Editing a minibinder against a viral thioredoxin

The target was a viral protein annotated as a thioredoxin. The site consisted largely of loops and the helices beside them, presenting a mixture of nonpolar, polar and charged side chains to a helical minibinder of 70 residues.

Target sequence: MYYKFKNEETIQEFNKSNINSEANHKISKIIGNSIFKVKKMDVRGQIVDIEGTNLNETLHPIFNGDEVSEFLEEVTFLESEKSDNHVINSVKNELLVMRQRLLDQTFRIDELLNKMENM

Starting binder sequence: SDPLEAAQLVAEKQKAKGPGYQFTEEEVAEIVIDFYRKNNPDSEQYKEALKEPSMSARYYANEAKYLLRQ

Co-folded model of the target and the binder:
């Protein structure tokens, strides 16, 4: 089964909708507006594993039943291929996360160097 | 089971507060930690609740919400 966020506006609503907004930001940062493959859904309609992510290691579930119903829509296999390869989008999302981590480290290094110059 | 009973306790306390009240993460984490401290302090669930209270609270809040709909 393949899913995506309904639109970019619903991503913002999703980020604000949970008791733990940090968890939802982690999810949306990795998934973004890409089509993703559900590896496992439970009997309550909760998404518990997504192919190509490690979200299931800490998030139980990844999306609850309300979140699936409110913020996501199911897409056909044909639509997933038309979106220019969901595998490429998953890799792109991982690379964007890695780039942000490197930028944060670079910013931290610059802060420390600036502090040394102002001693 | 202990996870079900902990979620039921969260749901019961939520119901007692009323439909408009929403617990914070800290409130849910406290309920869960207190439950396990009293009922099964040697459990892996208690260790997880102490180590990762934010994620534990998220899990039990979600389970409690489901139970309130039954």
């Amino acid at each position: 089964m393949y899913y995506k966020f309904k639109n970019e506006e619903t991503i913002q609503e999703f980020n604000k909708s949970n008791i733990n907004s940090e968890a939802n930001h982690k999810i949306s940062k990795i998934i973004g507006n890409s089509i993703f493959k559900v590896k496992k859904m439970d009997v309550r309609g909760q998404i518990v594993d997504i192919e190509g992510t490690n979200l299931n290691e800490t998030l139980h579930p990844i999306f609850n039943g309300d979140e699936v119903s409110e913020f996501l829509e199911e897409v056909t296999f044909l639509e997933s291929e038309k979106s220019d390869n969901h595998v490429i989008n998953s890799v792109k999302n991982e690379l964007l996360v890695m780039r942000q981590r490197l930028l944060d480290q670079t910013f931290r290094i610059d802060e420390l160097l600036n502090k040394m110059e102002n001693m | 089971s202990d996870p079900l009973e902990a979620a039921q306790l969260v749901a019961e306390k939520q119901k007692a507060k009323g439909p408009g009240y929403q617990f914070t993460e800290e409130e849910v984490a406290e309920i869960v930690i207190d439950f396990y401290r009293k009922n099964n302090p040697d459990s892996e669930q208690y260790k997880e609740a102490l180590k990762e209270p934010s994620m534990s609270a998220r899990y039990y809040a979600n389970e409690a919400k489901y139970l309130l709909r039954q």

At the outset, the binder's fourth helix made most of the contacts, reaching from target Ala23 and Leu59 at one end to target Arg44 and Asp66 at the other, while its second helix met target Ile19 and Asn20. Each round made one edit to the incumbent, the best design up to that point. All structures and effects on binding were a model's predictions, presumably reasonable guesses, and none was measured.

In round 1, Tyr66Arg greatly decreased the binder's predicted affinity for the target. The tyrosine, on the fourth helix, had rested against target Arg44, and the model could not place the variant reliably. An aromatic ring can lie favorably against arginine's flat, positive end, whereas a second arginine may have been repelled.

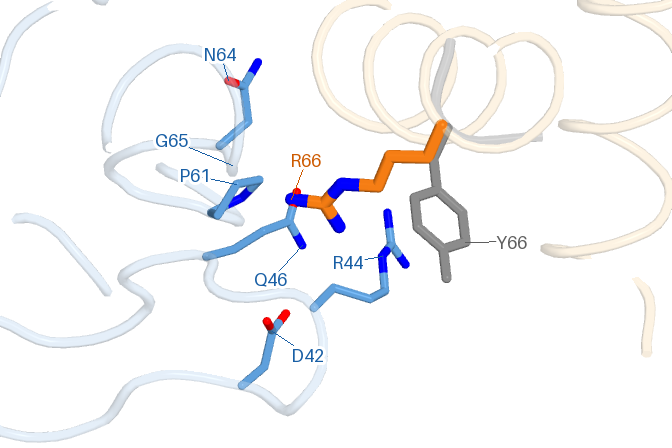
Binder Tyr66Arg is overlaid on the earlier pose near target Arg44, Gln46 and Asn64, with the old side chain gray, the new one orange and target residues blue. The close-ups each come from a single predicted structure, whose polar contacts are dashed; the text goes by what most predictions agree on, which may be fewer bonds.

Round 2 tried Glu63Asp, and judged against the incumbent, the variant's modelled hold on the target was far looser. Glu63, also on the fourth helix, had formed a salt bridge with target Arg44. No dependable pose emerged with aspartate, which keeps the charge but is one carbon shorter, suggesting that the bridge depended on reach.

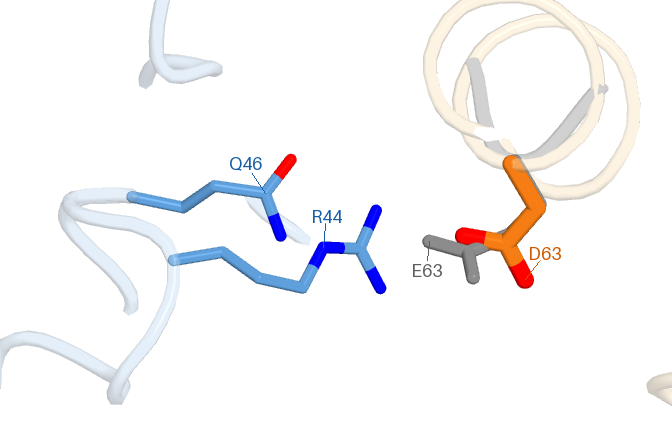
Binder Glu63Asp is overlaid on the earlier pose beside target Arg44 and Gln46.

The Arg58Leu edit of round 3 was predicted to leave the binder much less able to bind. From the fourth helix, Arg58 had touched target Asn20, Ala23 and Leu59 and hydrogen-bonded to the backbone of target Pro61 and Ile62. Leucine offers nonpolar surface but no side-chain hydrogen bonds, which may be why the variant's placement became uncertain.

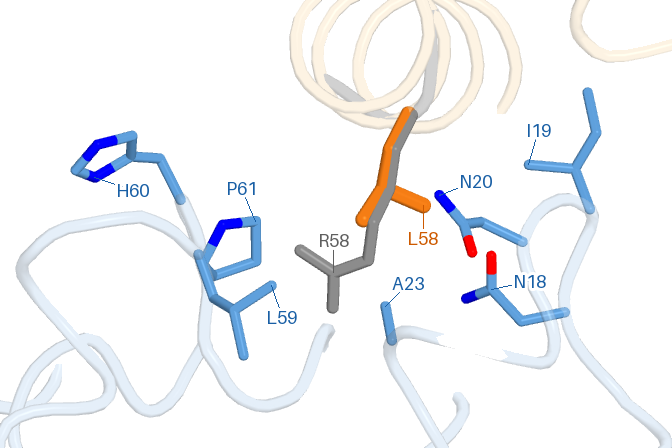
Binder Arg58Leu is overlaid on the earlier pose among target Asn20, Ala23, Leu59 and Pro61.

Benchmarked against the incumbent, round 4's Tyr66Leu ranked far lower for predicted binding. The model found no convincing arrangement to replace the one with tyrosine against target Arg44. Leucine brings no charge, so repulsion could not explain this loss. At this stage, the design seemed to rely on the ring itself.

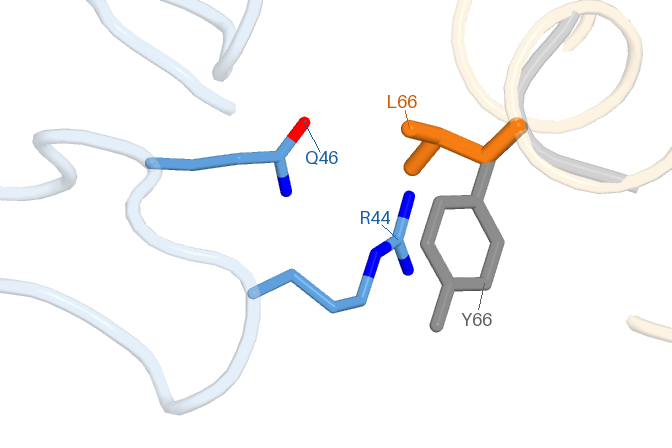
Binder Tyr66Leu is overlaid on the earlier pose beside target Arg44 and Gln46.

In round 5, Glu63Ile made the design a much poorer binder in the prediction. Isoleucine cannot form glutamate's salt bridge with target Arg44, and its branched shape is somewhat less suited to a helix. The complex was again poorly defined, consistent with a need for a long acidic side chain here.

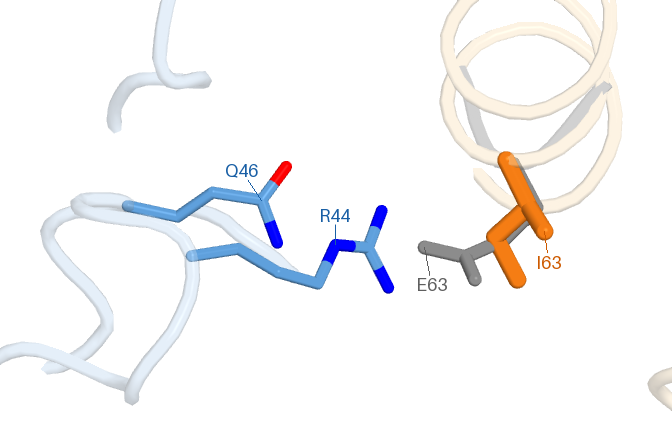
Binder Glu63Ile is overlaid on the earlier pose next to target Arg44 and Gln46.

Per the model, round 6's Arg58Trp probably lowered affinity sharply. Tryptophan is large and can donate a hydrogen bond, yet the variant had no trustworthy pose. Like leucine, it presumably could not copy the way a flexible, positive arginine passed target Ala23 and Leu59 and bonded to the loop backbone.

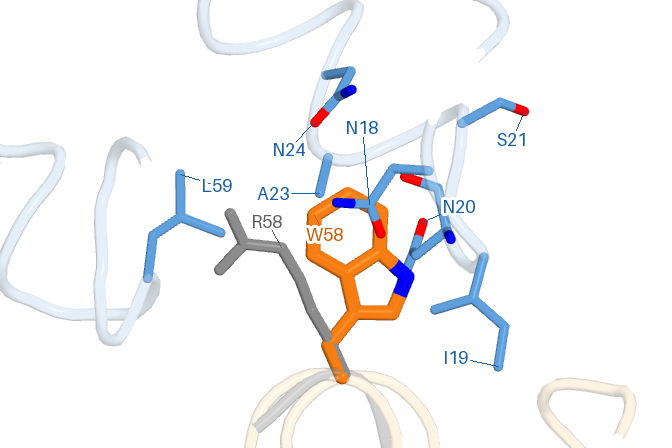
Binder Arg58Trp is overlaid on the earlier pose among target Asn20, Ala23, Asn24 and Leu59.

Round 7 brought Arg69Lys, which increased the binder's computed affinity and became the incumbent. At the end of the fourth helix, lysine kept arginine's salt bridge with target Asp66, but the overall pose shifted. Binder Gln22 gained a hydrogen bond to the backbone of target Asn18. Binder Glu25 gave up its hydrogen bond to target Asn20, touching target Ser21 and bonding to the backbone of target Glu22 instead. Binder Met55 lost contact with target Leu59, and binder Arg58 with target Asn20. The benefit may have come from this reseating, since the local contact alone did not explain it.

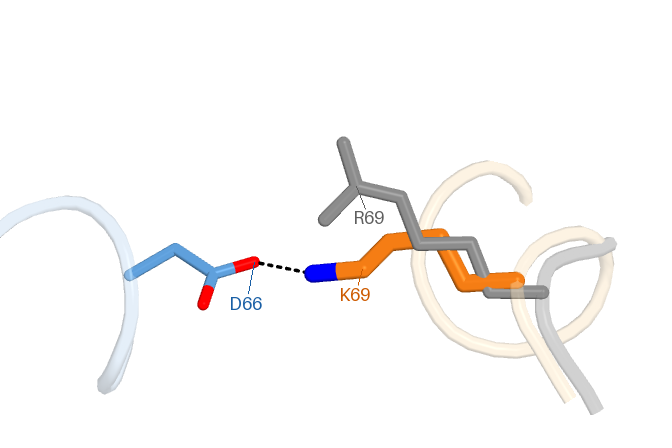
Binder Arg69Lys is shown beside target Asp66, with the old binder overlaid on the new pose.

With Glu25Gln in round 8, the predicted hold on the target was looser than the incumbent's. Glu25, on the second helix, had sat close to the like charge of target Glu22. Glutamine removed that repulsion, but touched target Asn20 in place of the Ser21 contact and the Glu22 backbone bond. Binder Glu48 gained a hydrogen bond to target Thr58, while binder Gln22 and Ser54 lost theirs to the backbone of target Asn18 and Ala23, respectively. Those losses apparently outweighed the relief.

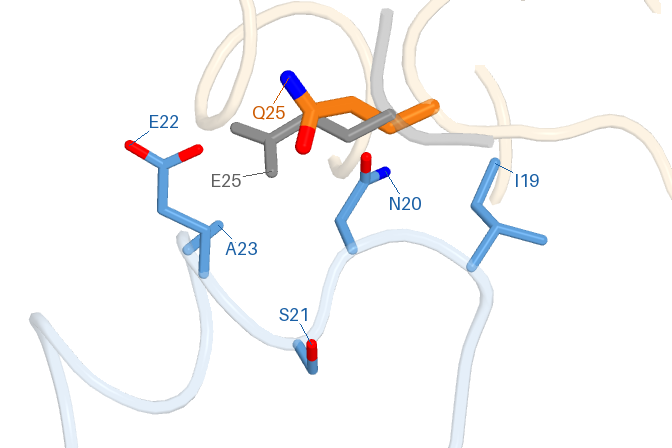
Binder Glu25Gln is shown near target Asn20, Ser21 and Glu22.

Round 9's Tyr66Gln was expected to leave the binder far less able to bind. With the ring gone from beside target Arg44, the model could not settle on a pose. A neutral polar side chain thus fared like arginine and leucine, implying that this incumbent also leaned on the tyrosine.

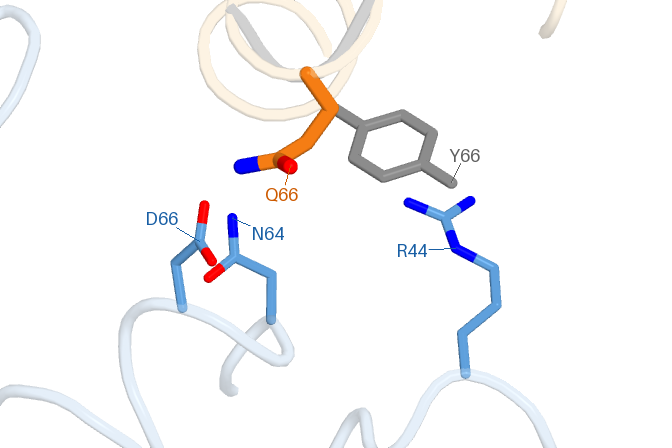
Binder Tyr66Gln is overlaid on the earlier pose near target Arg44, Asn64 and Asp66.

In round 10, Asn62His ranked well below the incumbent for computed binding. Asn62, in the middle of the fourth helix, had by then been hydrogen-bonding to target Asn18 and Glu67. Histidine can also form such bonds, but its bulkier ring probably could not match the amide's geometry, and the variant's position was left unresolved.

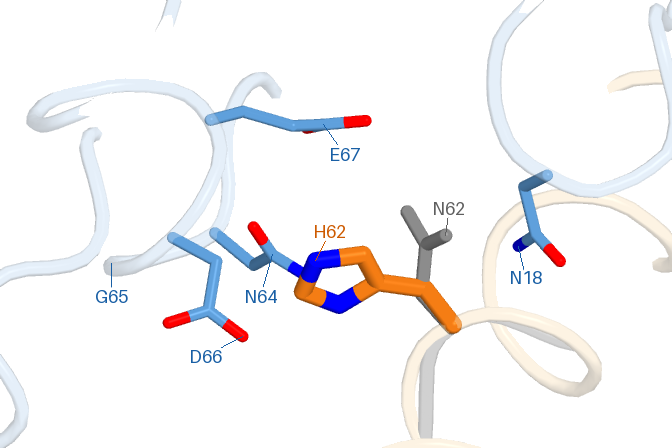
Binder Asn62His is overlaid on the earlier pose among target Asn18, Asn64 and Glu67.

Relative to the incumbent, round 11's Glu48Phe made the design a better binder in the model, and it was carried forward. On the third helix, glutamate had touched target Leu59, whereas phenylalanine lay across target Thr58, Leu59 and His60. A broad nonpolar ring plausibly covered this partly hydrophobic loop better than a charged group that prefers water.

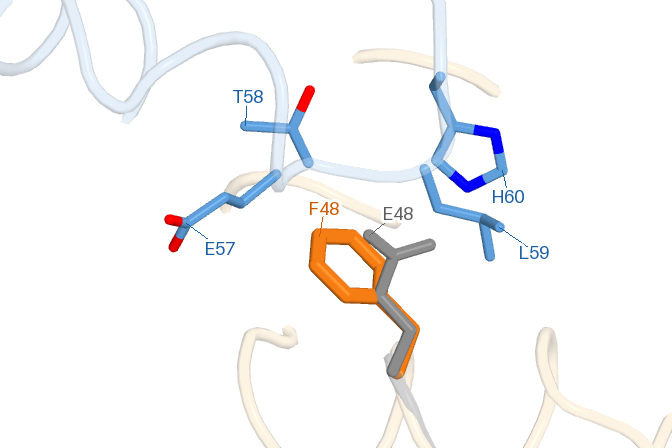
Binder Glu48Phe is shown against target Thr58, Leu59 and His60.

Per the model, Asn62Ile in round 12 probably cut affinity severely. Asparagine had bonded to target Asn18 and Glu67 while brushing target Asn64, and isoleucine gave no credible pose. Its side chain cannot satisfy these polar neighbors. Together with histidine, it suggested that both compact shape and hydrogen bonding mattered here.

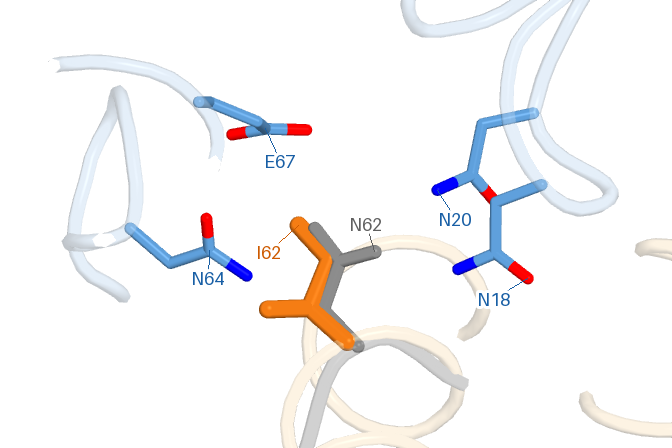
Binder Asn62Ile is overlaid on the earlier pose among target Asn18, Asn64 and Glu67.

In round 13, Met55Phe greatly increased the binder's predicted affinity, and the variant took over as incumbent. Early in the fourth helix, methionine had touched target Ala23, Ile27 and Thr58. Phenylalanine kept those contacts and also reached target Lys26 and Leu55. Hydrogen bonds to target Ser21 appeared too, from binder Glu25 and from both the side chain and backbone of binder Ser54. The rigid ring likely filled a mostly nonpolar hollow more completely and steadied the polar contacts nearby.

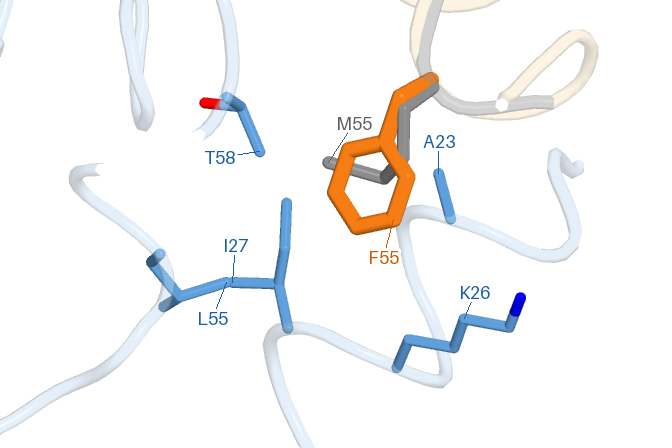
Binder Met55Phe is shown among target Ala23, Lys26, Ile27, Leu55 and Thr58.

Round 14 tested Ala61Phe, whose modelled hold on the target was looser than the incumbent's. Ala61, on the fourth helix, had touched target Ile19 and bonded through its backbone to target Asn18. Phenylalanine touched both residues but lost that bond. Binder Glu25 gained contact with target Ile19, while the hydrogen bonds from binder Glu25 and Ser54 to target Ser21 disappeared. The ring seemed to crowd a loop that already fitted closely.

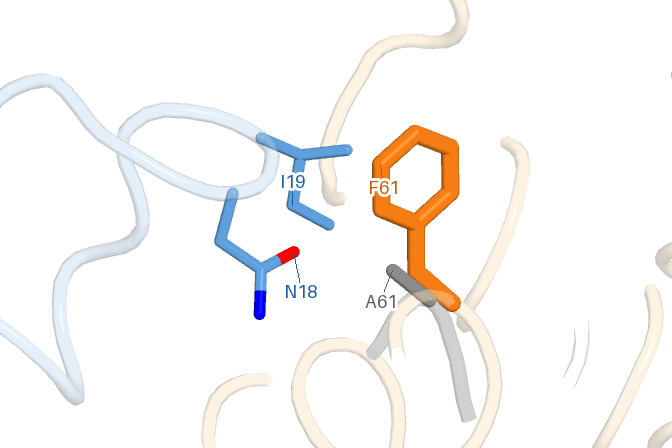
Binder Ala61Phe is shown beside target Asn18 and Ile19.

Round 15 returned to Tyr66Gln, which was now predicted to leave the binder about as able to bind as the incumbent, so it was not adopted. Glutamine replaced the ring's contact with target Arg44 by hydrogen bonds to target Arg44 and Asp66. Since round 9, the binder had acquired Phe48 and Phe55, which together may have anchored it well enough to tolerate the swap. An edit's effect can depend on the design that receives it.

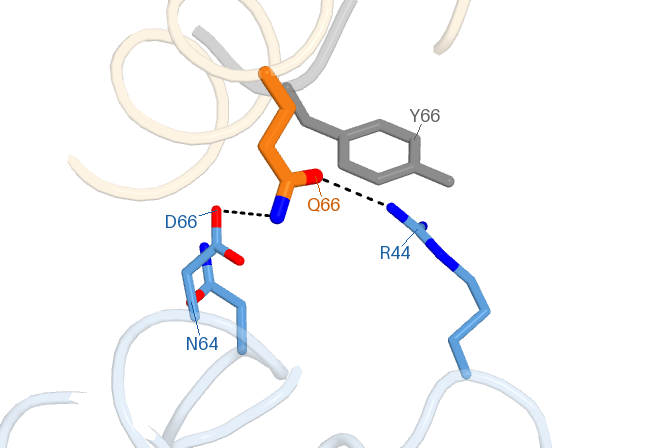
Binder Tyr66Gln is shown near target Arg44, Asn64 and Asp66.

Benchmarked against the incumbent, round 16's Glu63Asn ranked far lower for predicted binding. Asparagine is shorter than glutamate and uncharged, so it could not preserve the salt bridge with target Arg44, and the model found no reliable pose. That bridge appeared to matter even with both phenylalanines present.

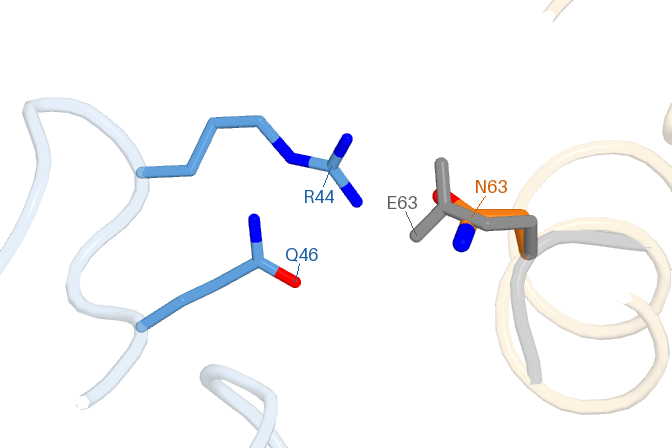
Binder Glu63Asn is overlaid on the earlier pose beside target Arg44 and Gln46.

The best design overall was the round 13 variant, carrying Arg69Lys, Glu48Phe and Met55Phe. It ranked far above the start for predicted binding, and its interface was modelled with confidence.

Final binder sequence: SDPLEAAQLVAEKQKAKGPGYQFTEEEVAEIVIDFYRKNNPDSEQYKFALKEPSFSARYYANEAKYLLKQ

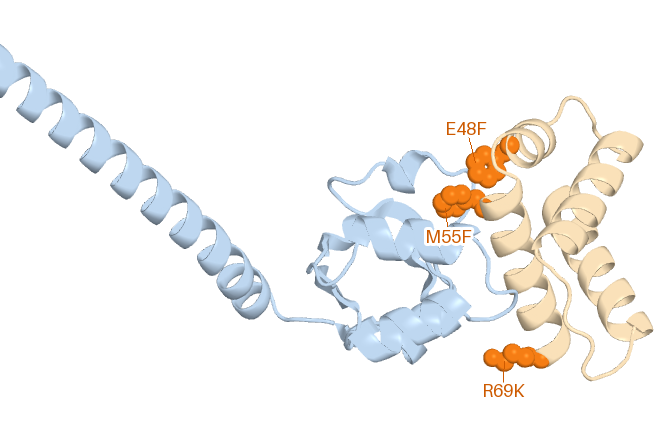
The whole final complex is shown with the target pale blue, the binder pale orange and the side chains that differ from the start as orange spheres.

For this target, the predictions favored aromatic rings on the nonpolar patches: binder Phe55 in the hollow lined by target Ala23, Ile27 and Leu55, and binder Phe48 over the target loop from Thr58 to His60. They also favored a precise polar core. Binder position 58 needed arginine, which in the final model bonded to target Asn24 and the Ile62 backbone and paired with target Glu67. Position 62 needed a compact amide between target Asn18 and Glu67, and position 63 needed glutamate's length and charge to meet target Arg44.

Around that core, the model preferred binder Lys69 opposite target Asp66, Glu25 beside target Ser21, and a small residue at 61. Tyrosine was the safest choice at binder position 66, with glutamine matching it only once both phenylalanines were in place. The predictions argued against replacing Arg58, enlarging Asn62 or Ala61, shortening or neutralizing Glu63, and removing Glu25's charge at the cost of its hydrogen bonds.